Researcher: How does a small helical protein grip a surface made largely of loops, where greasy side chains, charges and bare backbone lie side by side? Our target is a DUF5675 family protein from Hallella, possibly just one domain of it, and the binder is an 85-residue minibinder.

Target sequence: MQLTLQRYFFSDNYTLGRLYSGNHLICETLEPPSSHLNKHNPLRLIRKAKADGKRAIPKGVYELVMSYSPRFGKRYPRLHGVPGYEGILIHPGNYPADTKGCILPGWNRHPGMVSGSIAATAEIIGIAERAAAWGEKLTLKVVEEHYERSEYFDEVA

Starting binder: SLRAEIAELRREQEVFARRKARRDAAANGRDPDDPELVADLAYDLVLDPRGFRAFEDELGGDGLSPEQRRVFDLLFEANQREARQ

The predicted pose of the binder on its target:
């Protein structure tokens, strides 16, 4: 099973996206500003783009696994194999200040933030738990609207 | 009745959540007097287990009677069922 996070709005302070299962919109997302890089770019460029510690993860396909978080005291979906990052979760939050790279699900009902994040996270947890119960691998594909053919990739690839 | 007590406690939780939502909004450069924003943020806090624990602590924490704690526990379970819908 694969979920798709399509980033659709980019600014210096945050990134908005839409999370899909096939054609079904699950929720929107809030992330830090995008580097527009992908996971196959040189690690030095990924680290340089993350220099201030507040940068959305590179585009790519990542395995999602339910993982216990000591910070939150409960299990959240965790992305595996994110180059240059540690402990990337999907977890509740409202504002850009609530993330340095984690994905905050919810709805962009107000500029520059998400609400309804607890319920949106619960829906994603339900998907991840059902996939685990069926023995099915769950992945998250991260892509960008208007940046799939960015010359930035050609520069570093 | 027990249902009426749970409903009254929920209303108290909502007042607590709105106060915190206004403070959180202001701390993040948002308008604490925007009623739709405050309502959205407060609803998130009502459904959040950490927000519930903060509310419980405000009203007595370990000092709650067994009867009071039962009402708190029932409200918490109702809120978690609501969050999963």
């Amino acid at each position: 099973m694969q979920l798709t996070l399509q980033r659709y709005f980019f600014s210096d302070n945050y990134t908005l996206g839409r999370l899909y299962s096939g054609n079904h919109l699950i929720c929107e997302t809030l992330e830090p500003p995008s580097s527009h890089l992908n996971k196959h770019n040189p690690l030095r460029l990924i680290r340089k783009a993350k220099a201030d510690g507040k940068r959305a993860i590179p585009k790519g396909v990542y395995e999602l696994v339910m993982s216990y978080s000591p910070r939150f005291g409960k299990r959240y979906p965790r992305l595996h194999g994110v180059p240059g990052y540690e402990g990337i979760l999907i977890h509740p939050g409202n504002y850009p200040a609530d993330t340095k790279g984690c994905i905050l699900p919810g709805w962009n009902r107000h500029p520059g933030m998400v609400s309804g994040s607890i319920a949106a996270t619960a829906e994603i947890i339900g998907i991840a738990e059902r996939a685990a119960a069926w023995g099915e691998k769950l992945t998250l594909k991260v892509v960008e609207e208007h940046y799939e053919r960015s010359e930035y990739f050609d520069e570093v690839a | 009745s027990l249902r009426a007590e749970i409903a009254e406690l929920r209303r108290e939780q909502e007042v607590f959540a709105r106060r915190k939502a206004r403070r959180d909004a202001a701390a993040n450069g948002r308008d604490p007097d925007d009623p739709e924003l405050v309502a959205d943020l407060a609803y998130d806090l009502v459904l959040d287990p950490r927000g519930f624990r903060a509310f419980e602590d405000e009203l007595g924490g370990d000092g709650l009677s067994p009867e009071q704690r039962r009402v708190f526990d029932l409200l918490f379970e109702a809120n978690q069922r609501e969050a999963r819908q």

Modeller: All the structures and outcomes here are computed, not measured. In the starting model, the binder's second helix lies against the target's loops around Asn94 and from Arg109 to Gly116. Each replacement is made on the best design so far, the reference, and compared with it.

Researcher: The first round is R22K. The binder's Arg22, in helix 1, has no steady contact with the target. Is this version a better binder?

Modeller: No, they are predicted to be on par. Lys22 makes no lasting contact either, and trading one positive side chain for another away from the interface seems to matter little. Arg22 stays.

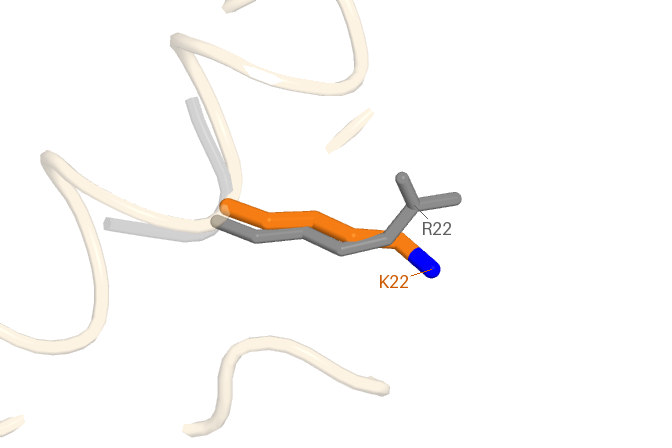
R22K, with no target residue near enough to draw; close-ups show the old side chain in gray, the new in orange and target residues in blue. Here and below, any dashes link polar atoms that lie close in one sampled model; the text goes by what most predictions agree on, which may be fewer bonds.

Researcher: In helix 3, the binder's Pro49 only grazes the target's Lys74. Does P49D bind more tightly?

Modeller: Yes, tighter binding is predicted. Asp49 forms a salt bridge with Lys74, so the gain probably comes from giving that positive charge a partner. This becomes the reference.

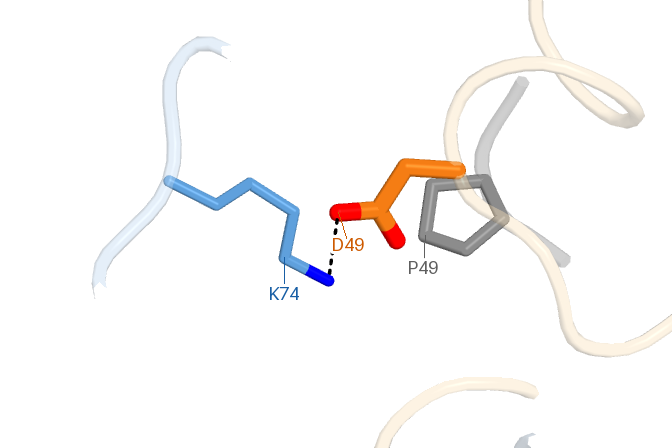
P49D beside the target's Lys74.

Researcher: The binder's Leu37, in helix 2, rests against the target's His110 and Met113. What does L37F do to the bound state?

Modeller: It is destabilised in the model. Phe37 keeps both contacts and also reaches the target's Tyr95, so the contacts alone don't explain the loss. The rigid ring may fit less comfortably than leucine, which stays.

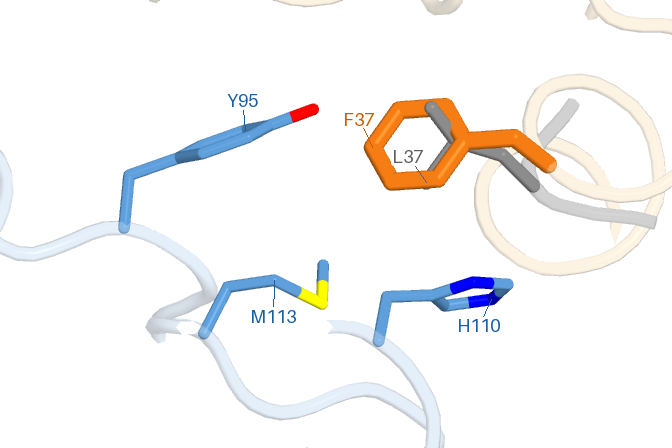
L37F with the target's Tyr95, His110 and Met113.

Researcher: Asn28, in the binder's first helix, leans on the target's Tyr95. How would N28G change engagement?

Modeller: It is predicted to weaken it greatly. Gly28 hardly reaches Tyr95, and the binder shifts on the target. Losing the side chain probably removes a support, and glycine may also loosen the helix. The reference stands.

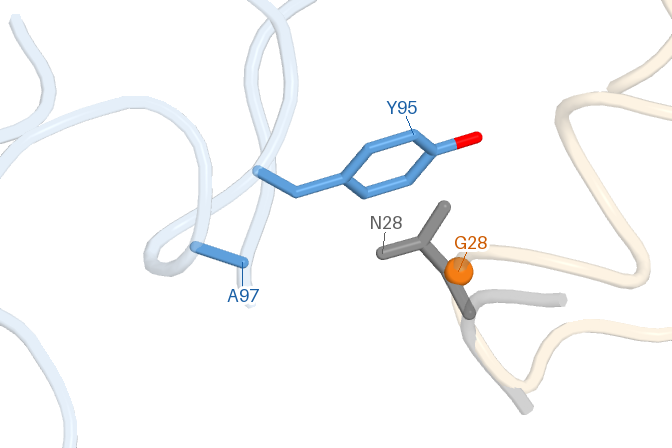
N28G with the target's Tyr95 and Ala97.

Researcher: The binder's loop residue Arg30 hydrogen-bonds to the backbone of the target's Pro111 and Gly112 and lies against Met113. Is R30W a better binder?

Modeller: No, it is predicted to be poorer. Trp30 keeps the bond to Pro111 and touches Tyr95, Gly112 and Met113, while the binder's Leu41 gains contact with Met113. The bond to Gly112 goes, but the cause of the loss is unclear; the double ring may be too bulky. Arg30 remains.

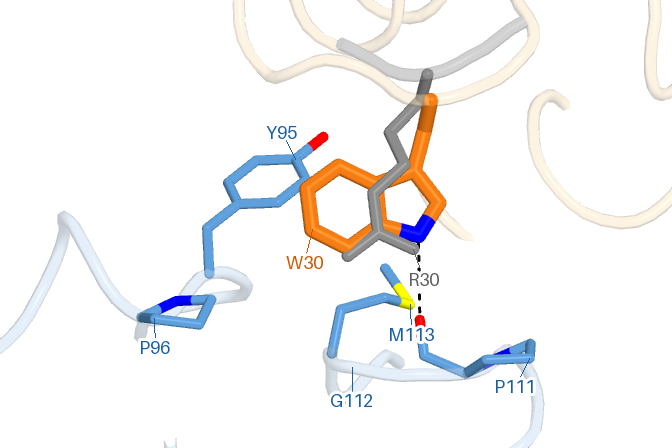
R30W with the target's Tyr95, Pro96, Pro111, Gly112 and Met113.

Researcher: Asp40, in the binder's second helix, has a salt bridge to the target's Arg109 and hydrogen bonds to His110 and Ser115. Does D40S bind more tightly?

Modeller: No, predicted binding is weaker. Ser40 merely brushes Arg109 and Ser115. It is apparently too short to keep those bonds, and it has no charge to offer the arginine. We keep Asp40.

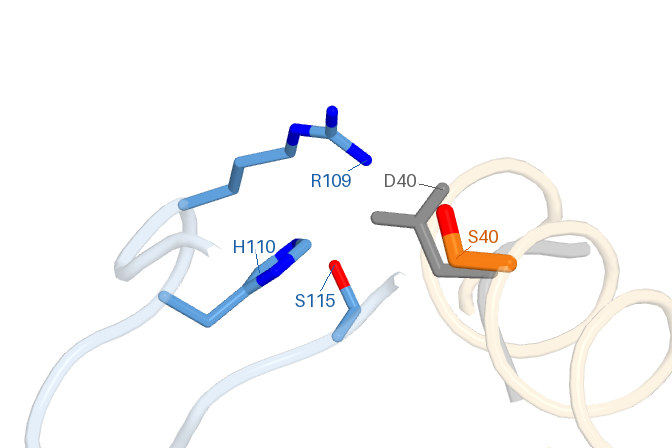
D40S with the target's Arg109, His110 and Ser115.

Researcher: Back to the binder's Asn28, against the target's Tyr95. How does N28R affect the bound state?

Modeller: The prediction is a more stable complex. Arg28 still lies on Tyr95 and adds a salt bridge to the target's Asp98, although the binder's Asp40 loses its bond to Ser115. A long side chain that both covers the ring and reaches a charge plausibly explains the gain. Arg28 joins Asp49 in the reference.

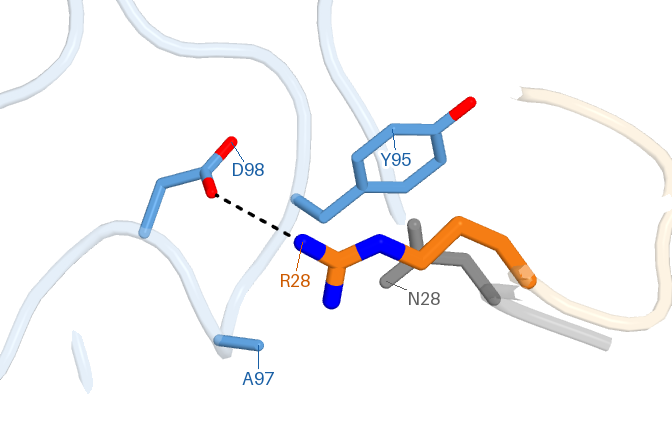
N28R with the target's Tyr95, Ala97 and Asp98.

Researcher: The binder's Asp44, in helix 2, hydrogen-bonds to the target's Asn94 and the backbone of Gly116 and Ser117. What would D44S do to engagement?

Modeller: It weakens sharply in the prediction. No reliable bound arrangement emerges, so I can't describe new contacts. A lone hydroxyl probably cannot replace a carboxylate that accepts several hydrogen bonds at once. Asp44 stays.

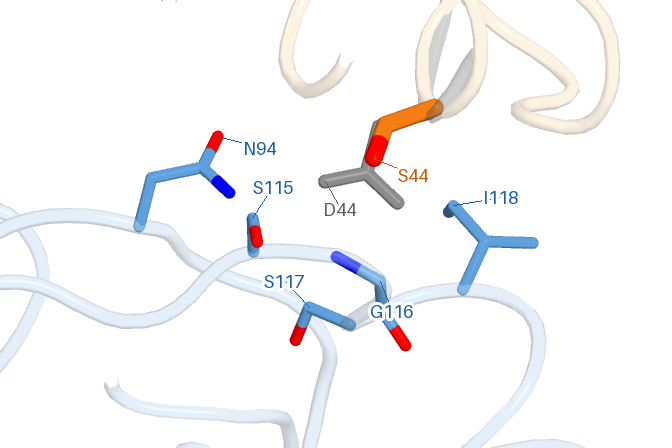
D44S laid onto the reference's pose, with the target's Asn94 and Ser115 to Ile118.

Researcher: The binder's Asp49 pairs with the target's Lys74. Is D49E a better binder?

Modeller: No, it is predicted to be much poorer. Glu49 holds no steady contact, and the binder's Leu41 loses touch with the target's Asn94. The charge is the same, so the extra carbon presumably puts it in an unsuitable place. Asp49 is retained.

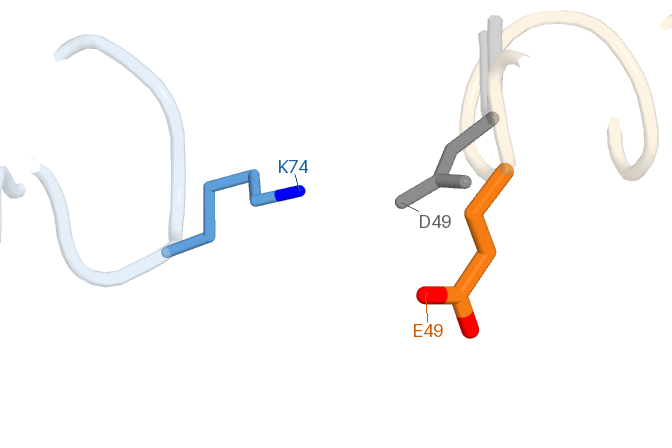
D49E beside the target's Lys74.

Researcher: Take the binder's Asp44 again, bonded to the target's Asn94 and the nearby backbone. Does D44L bind more tightly?

Modeller: No, far weaker binding is expected, and the model cannot place the binder with confidence. Leucine is branched like aspartate but accepts no hydrogen bonds, which would leave the target's donors without a partner. The reference is unchanged.

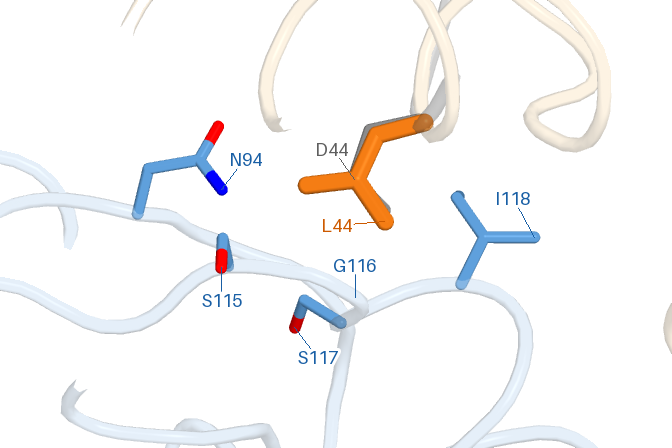
D44L laid onto the reference's pose, with the target's Asn94 and Ser115 to Ile118.

Researcher: The binder's Arg30 now touches the target's Tyr95 and Met113 and bonds to the backbone of Pro111 and Gly112. What is the effect of R30Y on the bound state?

Modeller: It is predicted to be stabilised. Tyr30 keeps Tyr95, Met113 and the bond to Pro111. Elsewhere, the binder's Asp44 gains contact with Ser117, while Arg28 loses its bridge to Asp98. Tyrosine, like tryptophan, gives up the Gly112 bond, so that loss cannot account for their different outcomes. The smaller ring may fit better, though it is also tested alongside Arg28, unlike tryptophan. Tyr30 enters the reference.

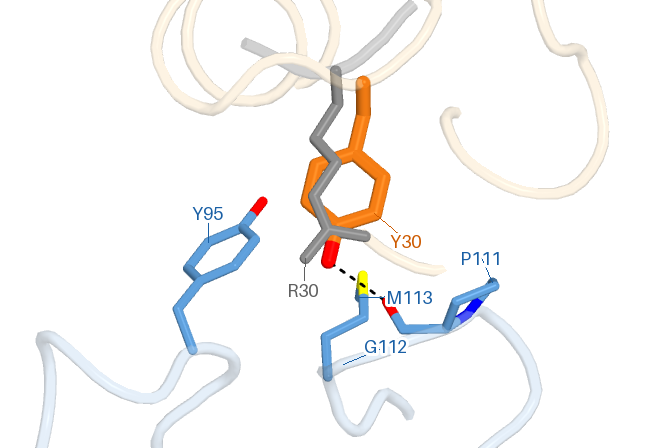
R30Y with the target's Tyr95, Pro111, Gly112 and Met113.

Researcher: Glu5, early in the binder's first helix, has no lasting target contact. How would E5Q change engagement?

Modeller: Predicted engagement is essentially unchanged. Gln5 is equally detached, so this charge seems unimportant to the interface. Glu5 stays.

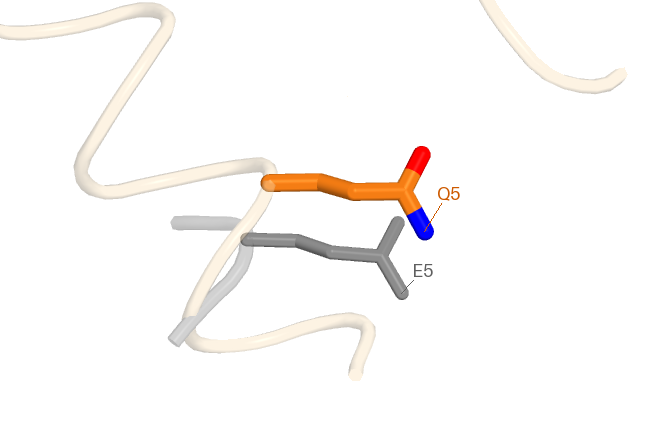
E5Q, with no target residue near enough to draw.

Researcher: Ala83, in the binder's fourth helix, lightly touches the target's Ile118, Ala119 and Ala122. Is A83M a better binder?

Modeller: No, it comes out poorer in the prediction. Met83 settles against Ala122, but the binder's Asp44 loses its contact with Ser117 and a hydrogen bond to the Ile118 backbone. The added bulk may nudge helix 2 out of place. Ala83 remains.

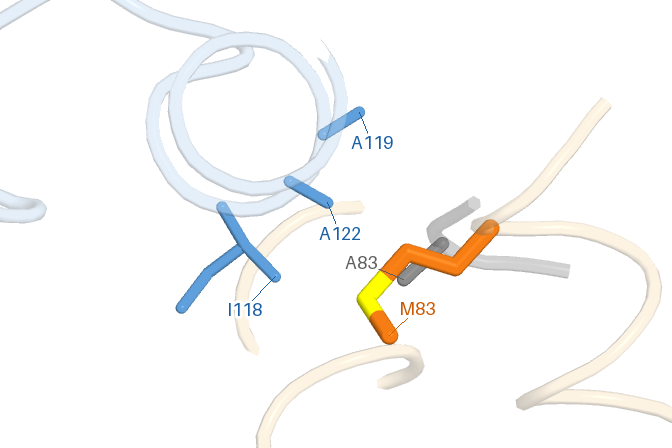
A83M with the target's Ile118, Ala119 and Ala122.

Researcher: The binder's Tyr43 is in helix 2 but makes no steady target contact. Does Y43E bind more tightly?

Modeller: No, modelled binding is weaker. Glu43 makes none either, so contacts don't explain it. Perhaps the ring supports the binder's own fold, or another acid near its Asp40 and Asp44 is unfavourable. We keep Tyr43.

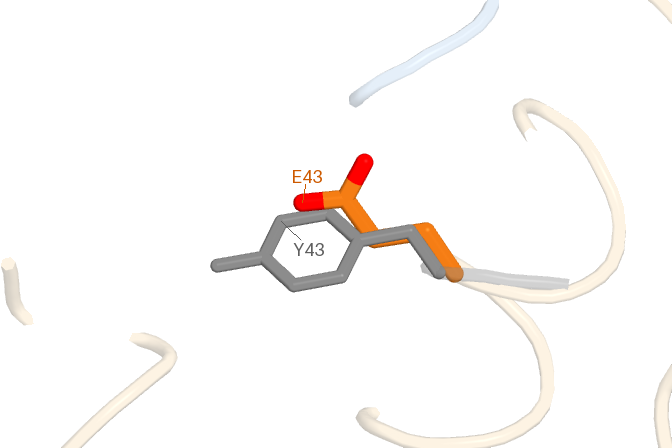
Y43E, with no target residue near enough to draw.

Researcher: In the reference, the binder's Asp44 bonds to the target's Asn94 and the backbone of Gly116, Ser117 and Ile118. What does D44A do to the bound state?

Modeller: It is strongly destabilised in the model, with no trustworthy placement of the binder. Alanine suits helices but cannot accept these bonds. Serine, leucine and alanine all lack the carboxylate, which is the likely common cause. Asp44 stays.

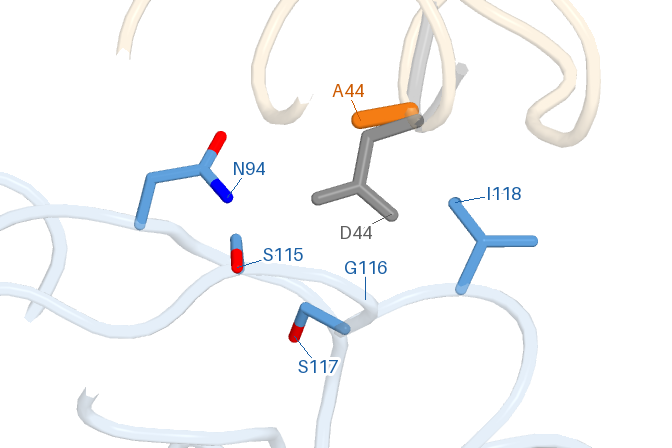
D44A laid onto the reference's pose, with the target's Asn94 and Ser115 to Ile118.

Researcher: Which design is best overall?

Modeller: N28R/R30Y/P49D. It is predicted to bind far better than the start, with a confidently modelled interface.

Final binder: SLRAEIAELRREQEVFARRKARRDAAARGYDPDDPELVADLAYDLVLDDRGFRAFEDELGGDGLSPEQRRVFDLLFEANQREARQ

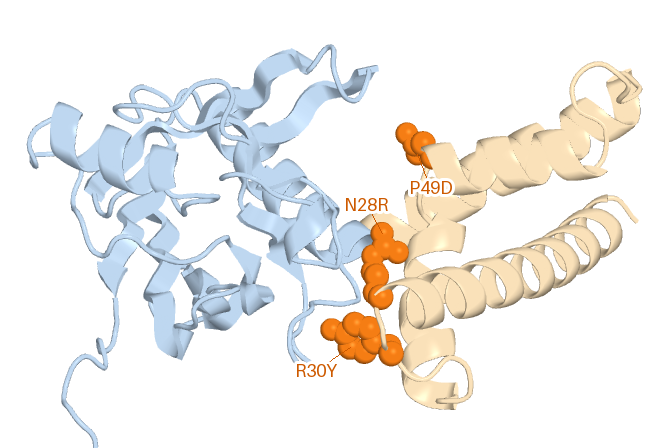
The final complex, with the target in pale blue, the binder in pale orange and the side chains that differ from the start as orange spheres.

Researcher: So what does this target want from a binder?

Modeller: The predictions favour three well-placed aspartates: Asp44 facing the target's Asn94 and the backbone from Gly116 to Ile118, Asp40 facing Arg109 and His110, and Asp49 facing Lys74. They also favour covering the target's Tyr95 and Met113 with side chains that fit: the binder's long Arg28 on Tyr95, Tyr30 on both, and Leu37 on Met113. The binder's Leu41, Leu47, Asp48 and Arg50 add packing against the target's Asn94, Met113, Ile118 and Phe72, though their importance is untested.

They argue against removing the carboxylate at binder position 40 or 44, lengthening it at 49, using glycine at 28, or swapping Tyr43 for glutamate. They also disfavour the bulky Trp30, Phe37 and Met83: touching more of this target does not by itself improve predicted binding.